# Designing a minibinder for an archaeal hydrogenase maturation protease

Covering a greasy patch of protein is awkward when charged groups run along its edges. A binder has to bury the hydrophobic side chains while leaving each nearby charge with either a partner or access to water. This site on the hydrogenase maturation protease from Hadesarchaea archaeon posed that problem for a helical minibinder of 63 residues.

Target sequence: MNKSKLVIGMGNTLLKDEGVGVRCVEYLRSSGLNEGIKLVDGATLGFDLLEEMKGFEKVVIVDAVDMGKEPGYIAGFDAEQILSLSSGKKFSLHEIGLVDVIQVGKRIGYNFSNVRIVGIQPSEVSLGDSLSETVTKKLPALAERVLKEINNQKGE

Starting binder: GPSREEIADRLVEAIHRAGGEEKRVLQRVLKYVAFGDYEEAMRLPPDPELKRMMEEVHRRASQ

A model of the two together, with the target as the first chain:
């Protein structure tokens, strides 16, 4: 049976907790918790993300999201909610992040109704190739939330 | 005449086929096109046909 579910890990693994999306995908893969789910490291995809998502019934994107909550806080969002949280963020010409993909994608006609974002509040965003202790300890909970979202159309 | 959506569709396809610096340039062009910044987009044209399409869209928007 062809896979109809996609999980994409986003972020920058060179900036500690900014790499958590990629680390979550690595965690899911190494734990064998990805039956029926395609797992993609999205860190270098840029706008190829738009093509990668084509043909999937459900997409979950995992990323660090500044929600103004305690470090390690986990929540789910739709694309509009992510854009709302990111209002006023500086436009970058050299980096293509989740917000760029959604903003550009929507403006050029892509539909994000089948896309959910699972975000975790970062603790440390500085040069470094490992997650903070706080976010590392939350990785199993983050993966569990991702699995709930990708396997369940209506999150609780 | 050509539309922003037609230009963007061609850019998305070009980005998918490209690699390295070319891909990075095309992605910057797509960002400019998505926001209607054709003057900036045309400074880094991906190919002659896309440039002509951008010029036409820009010309209409300037009237």
């Amino acid at each position: 049976m062809n896979k109809s579910k996609l999980v994409i890990g986003m972020g920058n693994t060179l900036l500690k907790d900014e790499g958590v999306g990629v680390r979550c995908v690595e965690y899911l893969r190494s734990s064998g918790l990805n039956e029926g789910i395609k797992l993609v490291d999205g860190a270098t995809l840029g706008f190829d993300l738009l093509e990668e998502m084509k043909g999937f019934e459900k997409v979950v994107i995992v990323d660090a999201v500044d929600m103004g909550k305690e470090p390690g806080y986990i929540a789910g969002f739709d694309a509009e909610q992510i854009l709302s949280l990111s209002s006023g963020k500086k436009f970058s010409l050299h980096e293509i992040g989740l917000v760029d993909v959604i903003q550009v994608g929507k403006r050029i006609g892509y539909n994000f109704s089948n896309v959910r974002i699972v975000g975790i509040q970062p603790s440390e965003v500085s040069l470094g190739d490992s997650l903070s202790e706080t976010v590392t300890k939350k990785l199993p909970a983050l993966a569990e939330r991702v699995l709930k979202e990708i396997n369940n159309q209506k999150g609780e | 005449g050509p539309s922003r959506e037609e230009i963007a569709d061609r850019l998305v396809e070009a980005i998918h086929r490209a690699g390295g610096e070319e891909k990075r340039v095309l992605q910057r062009v797509l960002k400019y096109v998505a926001f209607g910044d054709y003057e900036e987009a045309m400074r880094l044209p991906p190919d002659p046909e896309l440039k002509r399409m951008m010029e036409e869209v820009h010309r209409r928007a300037s009237q």

All structures and binding outcomes here came from a structure prediction model, and none was measured in an experiment.

The target offered hydrophobic surface at Phe47, Phe91, Val104 and Ile108, with charges nearby at Asp48, Glu51, Asp100 and Arg107. The binder met it with its first two helices. Each candidate carried one or more binder mutations and was compared with the parent sequence, meaning the best design up to that point.

1. V12L+L30K sharply reduced predicted binding. In the parent sequence, Val12 rested against the target's Glu51 and Leu30 sat among its Phe47, Val104 and Ile108. The candidate could not be placed reliably on the target. Burying a charged lysine among hydrophobic groups is a likely cause, though the larger residue at position 12 may have contributed.

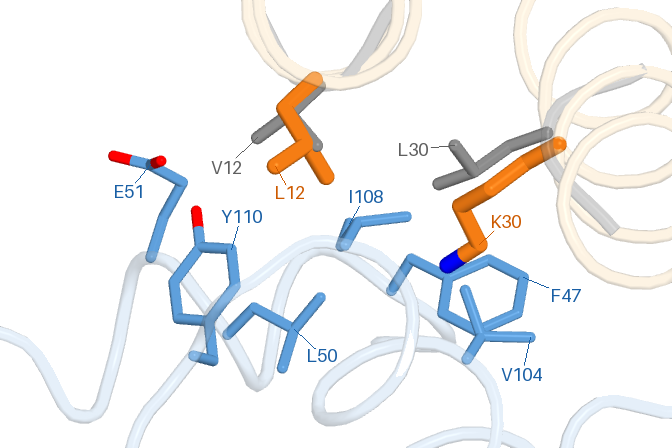
L30K and V12L laid onto the parent's pose, with old side chains gray, new ones orange and target residues, including Phe47, Glu51 and Val104, blue. Dashes in these pictures mark polar contacts in a single prediction; the description keeps to bonds found in a majority of the models.

2. With E5Q+I15V+L30A, predicted binding was again greatly reduced, and no dependable complex emerged. The binder's Glu5 and Ile15 had only grazed the target, so suspicion fell mainly on the loss of Leu30. Alanine adds no charge, but its lone methyl group probably could not fill the space between the target's Phe47, Val104 and Ile108.

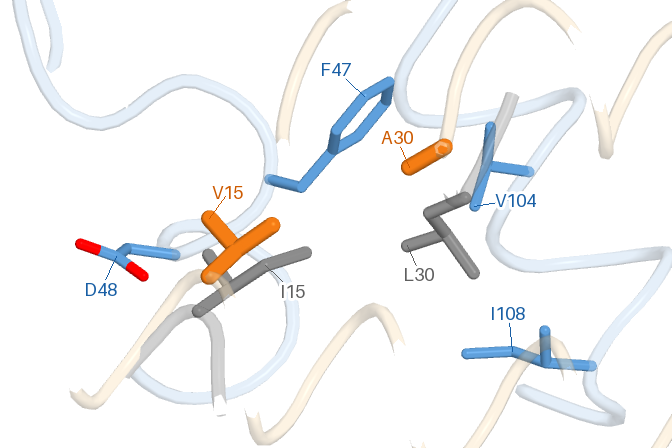
L30A and I15V beside the target's Phe47, Asp48, Val104 and Ile108.

3. R4Y+Y32V reduced predicted binding and left the binder's position uncertain. Its Arg4 had made only glancing contact with the target's Arg107, as had its Tyr32 with the target's Leu93. Such light contacts did not explain the loss.

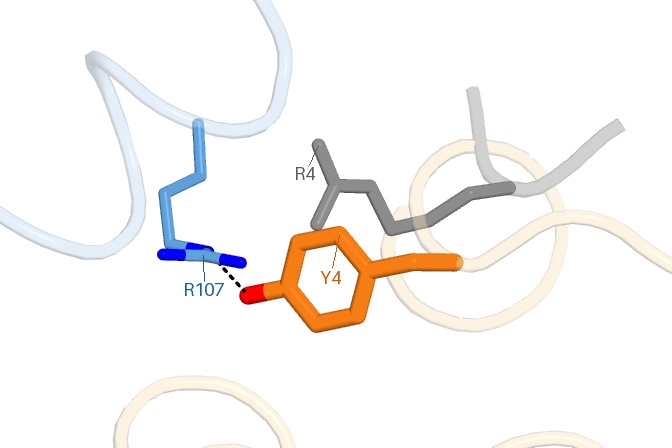
R4Y with the target's Arg107.

4. R28I left predicted binding essentially unchanged. The binder's Arg28 had brushed the target's Leu93, and isoleucine settled against it more fully. Two branched hydrocarbon side chains are a natural match, but this one brought no clear benefit and was not kept.

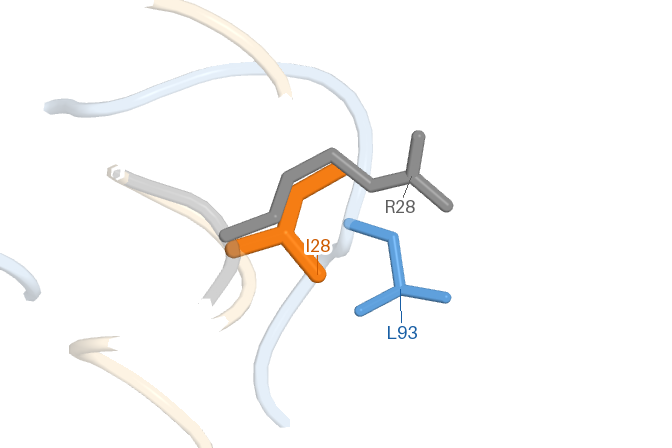
R28I next to the target's Leu93.

5. Predicted binding was much reduced by I15H+H16Y. Both original residues lay on the binder's first helix, just within reach of the target's Asp48, and the candidate had no trustworthy bound arrangement. A polar ring at position 15 or a larger ring at 16 may have fitted poorly, but the old contacts offered little explanation.

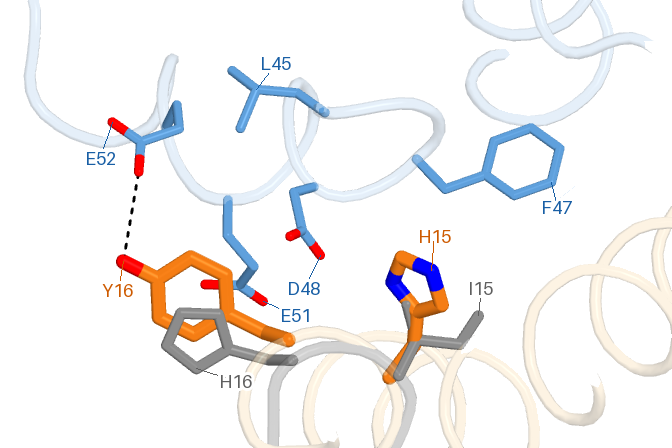
H16Y and I15H near the target's Phe47, Asp48 and Glu51.

6. F35L on its own strongly reduced predicted binding. The binder's Phe35 had lain against the target's Phe91 and Arg107, and with leucine the model found no convincing way to dock. A flat aromatic ring can interact favorably with both another ring and arginine's positive charge, so hydrophobicity alone was apparently not enough here.

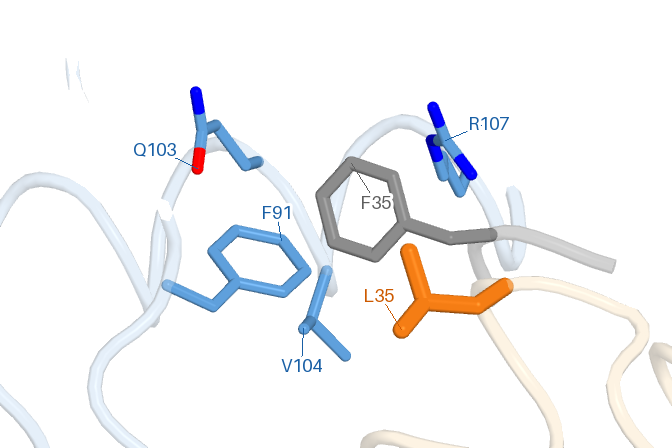
F35L among the target's Phe91, Gln103, Val104 and Arg107.

7. For E5Y+I15W, the result was a large reduction in predicted binding. The binder's Glu5 had skimmed the target's Ile108, and its Ile15 the target's Asp48. No reliable new contacts could be read. Tryptophan may have been too bulky for position 15, although its effect could not be separated from the tyrosine's.

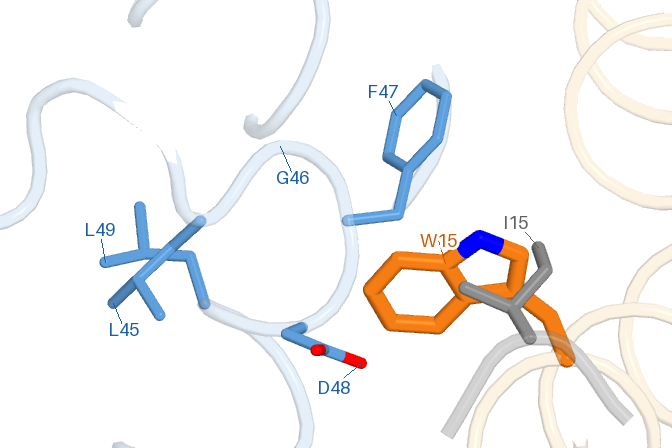
I15W laid onto the parent's pose, beside target residues Leu45 through Leu49.

8. E5R+Y32F+F35L reduced predicted binding, with the docking again unresolved. The candidate gave up the binder ring that had met the target's Phe91 and Arg107, which probably accounted for the loss. The drop was milder than with F35L alone, for reasons that the faint original contacts at binder positions 5 and 32 did not reveal.

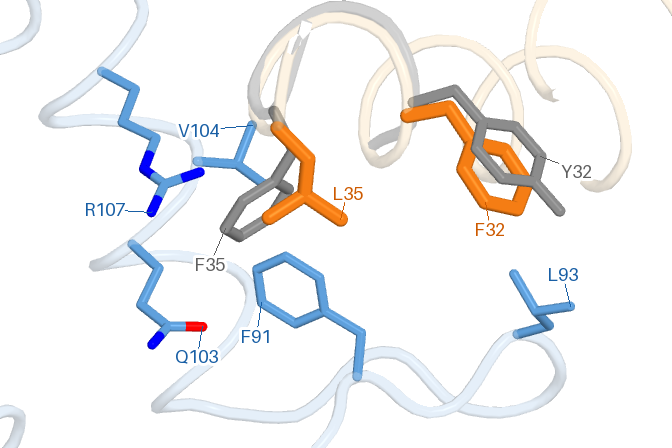
F35L and Y32F with the target's Phe91, Leu93 and Arg107.

9. H16D+K31W reduced predicted binding severely, and no credible complex was modelled. The binder's Lys31 had stretched along the target's Phe47, Phe91 and Ile96, hydrogen bonding to the backbone of its Ser92 and forming a salt bridge with its Asp100. Tryptophan cannot make that salt bridge and may have been too large. Aspartate at binder position 16 could also have been repelled by the target's Asp48.

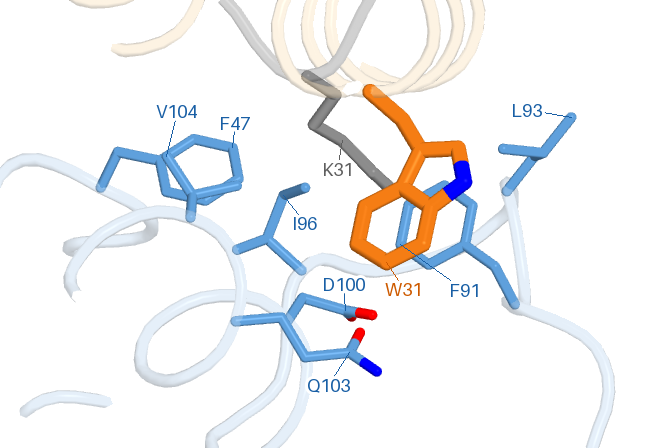
K31W among target residues including Phe47, Phe91, Ile96 and Asp100.

10. D9E+K31Y+G36E improved predicted binding and replaced the starting design as the parent sequence. The binder's new Tyr31 gave up lysine's links to the target's Ser92, Ile96 and Asp100, but kept Phe47 and Phe91 and added Val104. A single aromatic ring plausibly suited that hydrophobic surface. Elsewhere, the binder's Ile15 met the target's Asp48 and its His16 hydrogen bonded to the same residue, while its Leu30 lost contact with the target's Ile108. Binder positions 9 and 36 made no lasting contact before or after, so tyrosine was the likeliest contributor, though it was not tested alone.

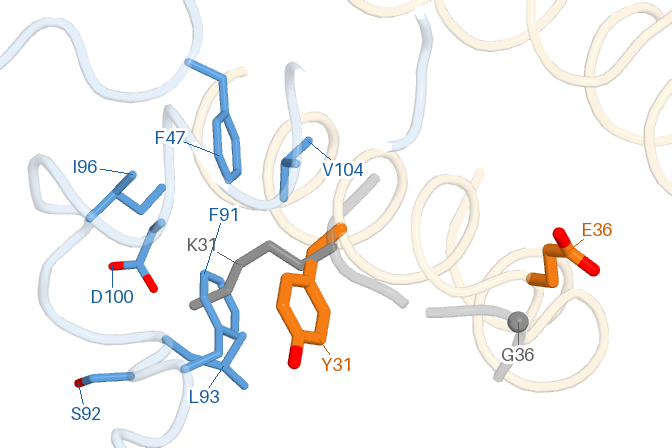
K31Y and G36E, with target residues including Phe47, Phe91, Asp100 and Val104.

11. After R4K+A8I, predicted binding was about the same, and neither mutation was retained. The binder's Arg4 had been hydrogen bonding to the backbone of the target's Arg107, which lysine hardly reached. Isoleucine at position 8 touched the target's Ile108, as alanine had. The binder's Ile15 and His16 let go of the target's Asp48, and His16 of its Glu51, suggesting that these contacts were dispensable or that their loss was offset.

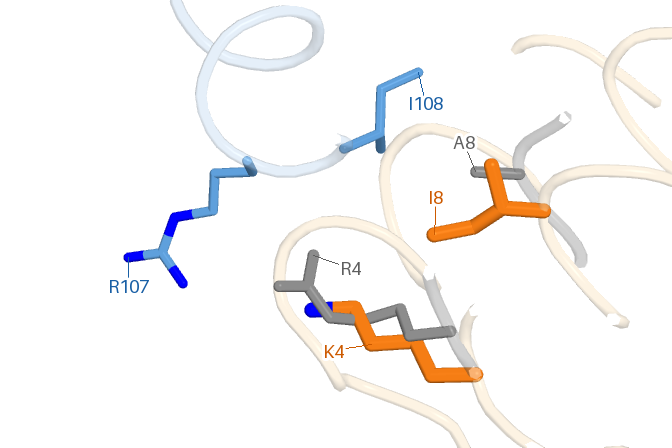
R4K and A8I beside the target's Arg107 and Ile108.

12. Predicted binding was reduced with E5W+Q27N. Tryptophan spread over the target's Ile108, Gly109 and Tyr110, where glutamate had only skirted Ile108. Asparagine stayed against the target's Phe47 and Ile96 but lost glutamine's hydrogen bond to the Phe47 backbone. An amide left without its partner may have been costly, or the tryptophan may have been unfavorable despite covering more surface.

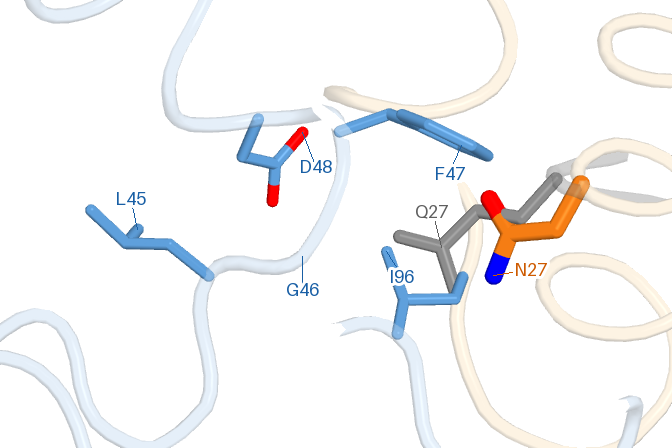
Q27N near the target's Gly46, Phe47 and Ile96.

13. The single mutation Q27R greatly reduced predicted binding. The binder's Gln27 had fitted against the target's Phe47 and Ile96 while bonding to the Phe47 backbone, and the arginine candidate had no well-defined placement. A longer, charged side chain was probably hard to accommodate so close to hydrophobic surface.

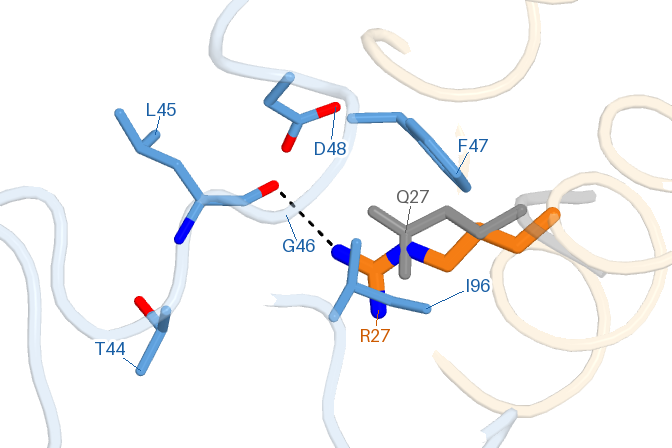
Q27R with target residues including Phe47, Asp48 and Ile96.

14. I15L+A34F+F35S brought a steep reduction in predicted binding and no reliable complex. The binder's Ala34 had nestled against the target's Val104, its backbone hydrogen bonded to the target's Arg107, and phenylalanine may have crowded that close approach. Serine also removed the ring that lay on Arg107, a loss already costly in F35L. Any effect of replacing the binder's Ile15, beside the target's Asp48, was obscured.

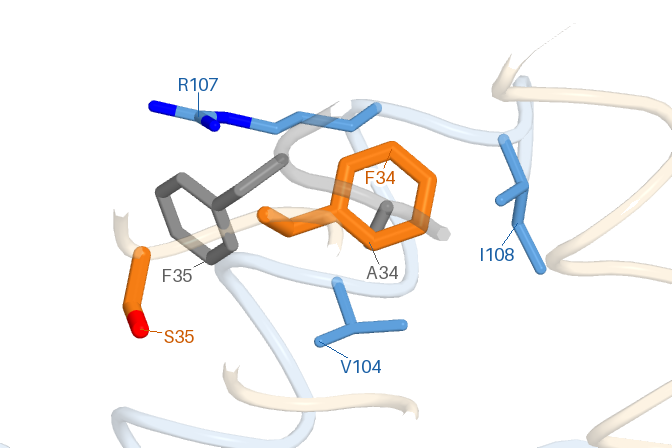
A34F and F35S beside the target's Val104, Arg107 and Ile108.

15. V12F+A34R also left predicted binding far lower, with the binding mode undetermined. Both mutations enlarged small binder residues that already touched the target, Val12 at the target's Glu51 and Ala34 at its Val104 and Arg107. Crowding was plausible at either position, and the new arginine might also have been repelled by Arg107.

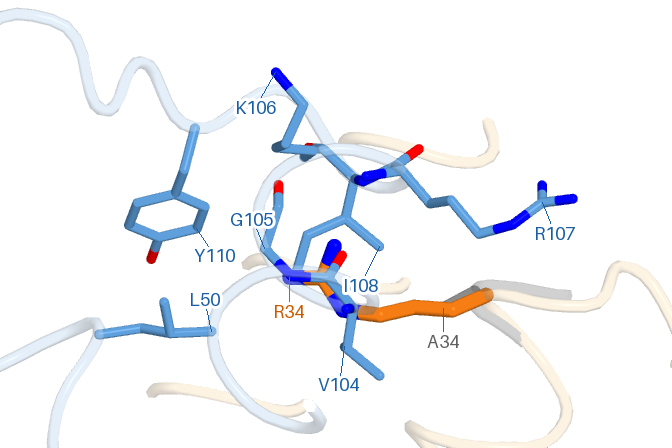
A34R laid onto the parent's pose, near the target's Val104, Arg107 and Ile108.

16. A8G+Q27S greatly improved predicted binding, and both mutations entered the parent sequence. Each new residue touched the target less: glycine only grazed the target's Ile108, while serine stayed against its Phe47 but lost the backbone hydrogen bond and the contact with its Ile96. The gains appeared along the binder's first helix, where Glu5 met the target's Gly109, Glu9 formed a salt bridge with the target's Lys54, and Ile15 reached the target's Phe47. The binder's His16 lost its bond to the target's Asp48. Smaller side chains may have let the helices settle more favorably, though neither mutation could be credited separately.

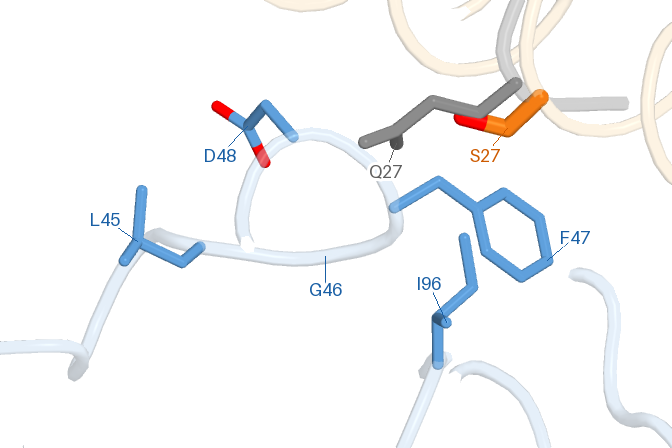
Q27S near the target's Gly46, Phe47, Asp48 and Ile96.

17. With P45V, predicted binding improved, and the candidate became the parent sequence. Position 45 lay in a binder loop, where neither proline nor valine engaged the target. The binder's His16 regained its hydrogen bond to the target's Asp48. Meanwhile, binder residues Glu5, Ile15 and Lys23 lost contacts with the target's Gly109, Asp48 and Thr44 backbone, respectively. Releasing proline's backbone constraint may have adjusted the fold, but the contacts did not explain the gain.

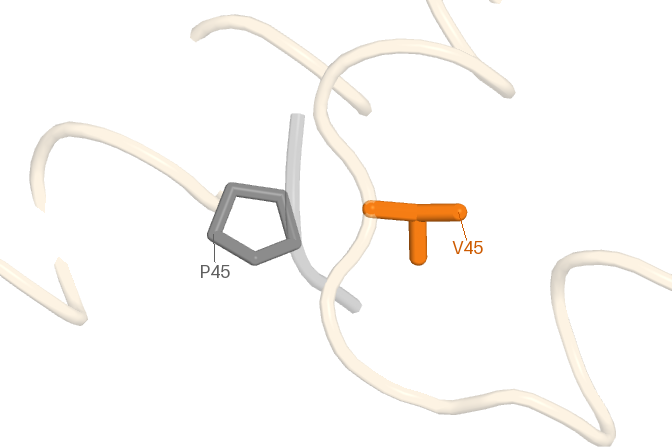
P45V in the binder, with no target residue close enough to be drawn.

18. S3T+M54I made no appreciable difference to predicted binding and was not carried forward. Binder position 3, in a loop, and position 54, in the fourth helix, stayed clear of the interface before and after. The binder's Glu5 recovered its contact with the target's Gly109, to no evident advantage.

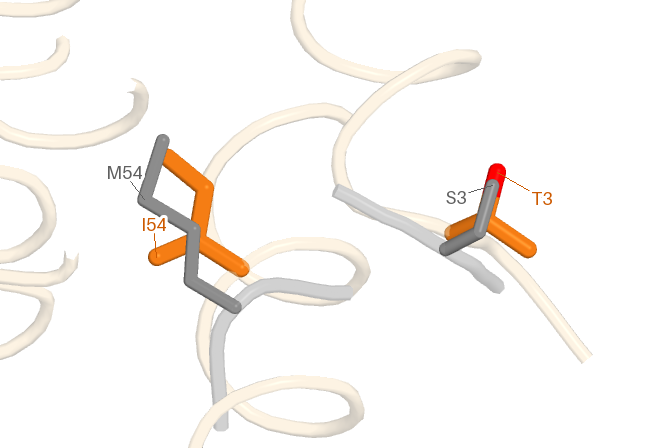
S3T and M54I, with no target residue near enough to appear.

19. Predicted binding was likewise unchanged by D37E+M54I, so the parent sequence stood. The binder loop kept its negative charge at position 37, and position 54 remained hydrophobic. Neither held on to the target in either form, consistent with conservative changes away from the binding face.

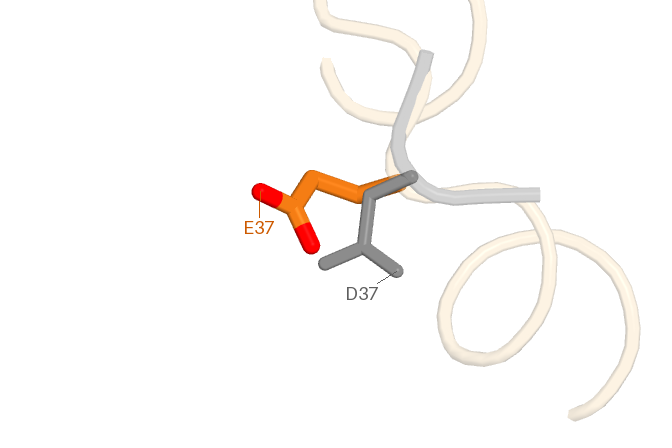
D37E in the binder, with no target residue in drawing range.

The best design was candidate 17, which carried A8G+D9E+Q27S+K31Y+G36E+P45V. Its predicted binding was greatly improved over the start, and its interface was modelled with confidence.

Final binder: GPSREEIGERLVEAIHRAGGEEKRVLSRVLYYVAFEDYEEAMRLVPDPELKRMMEEVHRRASQ

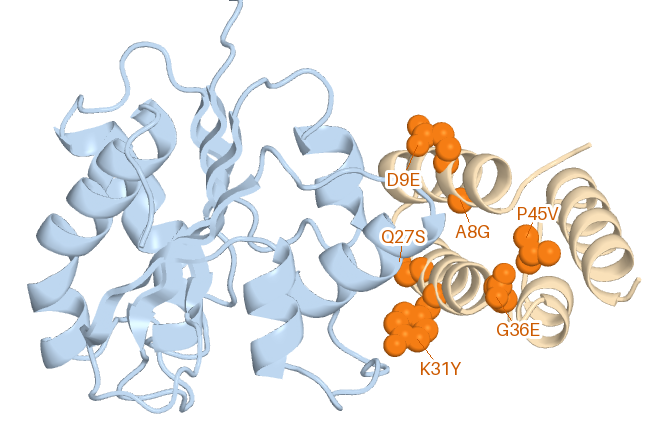
The whole final complex, with the target pale blue, the binder pale orange and side chains that differ from the start as orange spheres.

The predictions favored a binder whose second helix covered the target's hydrophobic patch. In the final model, the binder's Leu30 lay against the target's Phe47, Val104 and Ile108, and its Tyr31 against the target's Phe91 and Val104. Its small Ala34 allowed a close approach to the target's Val104 and Arg107, and its Phe35 set a ring against that same arginine. Earlier in the helix, a compact Ser27 met the target's Phe47, and Arg28 lay along the target's Phe91 and Leu93.

The first helix handled much of the polar rim. The binder's Arg4 bonded to the target's Arg107 backbone, its His16 to the target's Asp48, and its Glu9 to the target's Lys54 and Tyr110, despite the like charge of the target's Glu51 nearby. From the second helix, Lys23 added a salt bridge to Asp48. The binder's Val12 supplied hydrophobic contact with the target's Leu50 and Tyr110, and its Ile15 with the target's Phe47.

The clearest things to avoid, each shown by a single mutation, were arginine at binder position 27 and leucine in place of the ring at 35. Combined mutations argued less directly against a charged or tiny residue at 30 and added bulk at 12, 15 or 34. Overall, the predictions favored leucine at 30, single aromatic rings at 31 and 35, small residues at 27 and 34, and polar partners for the charges around the edge.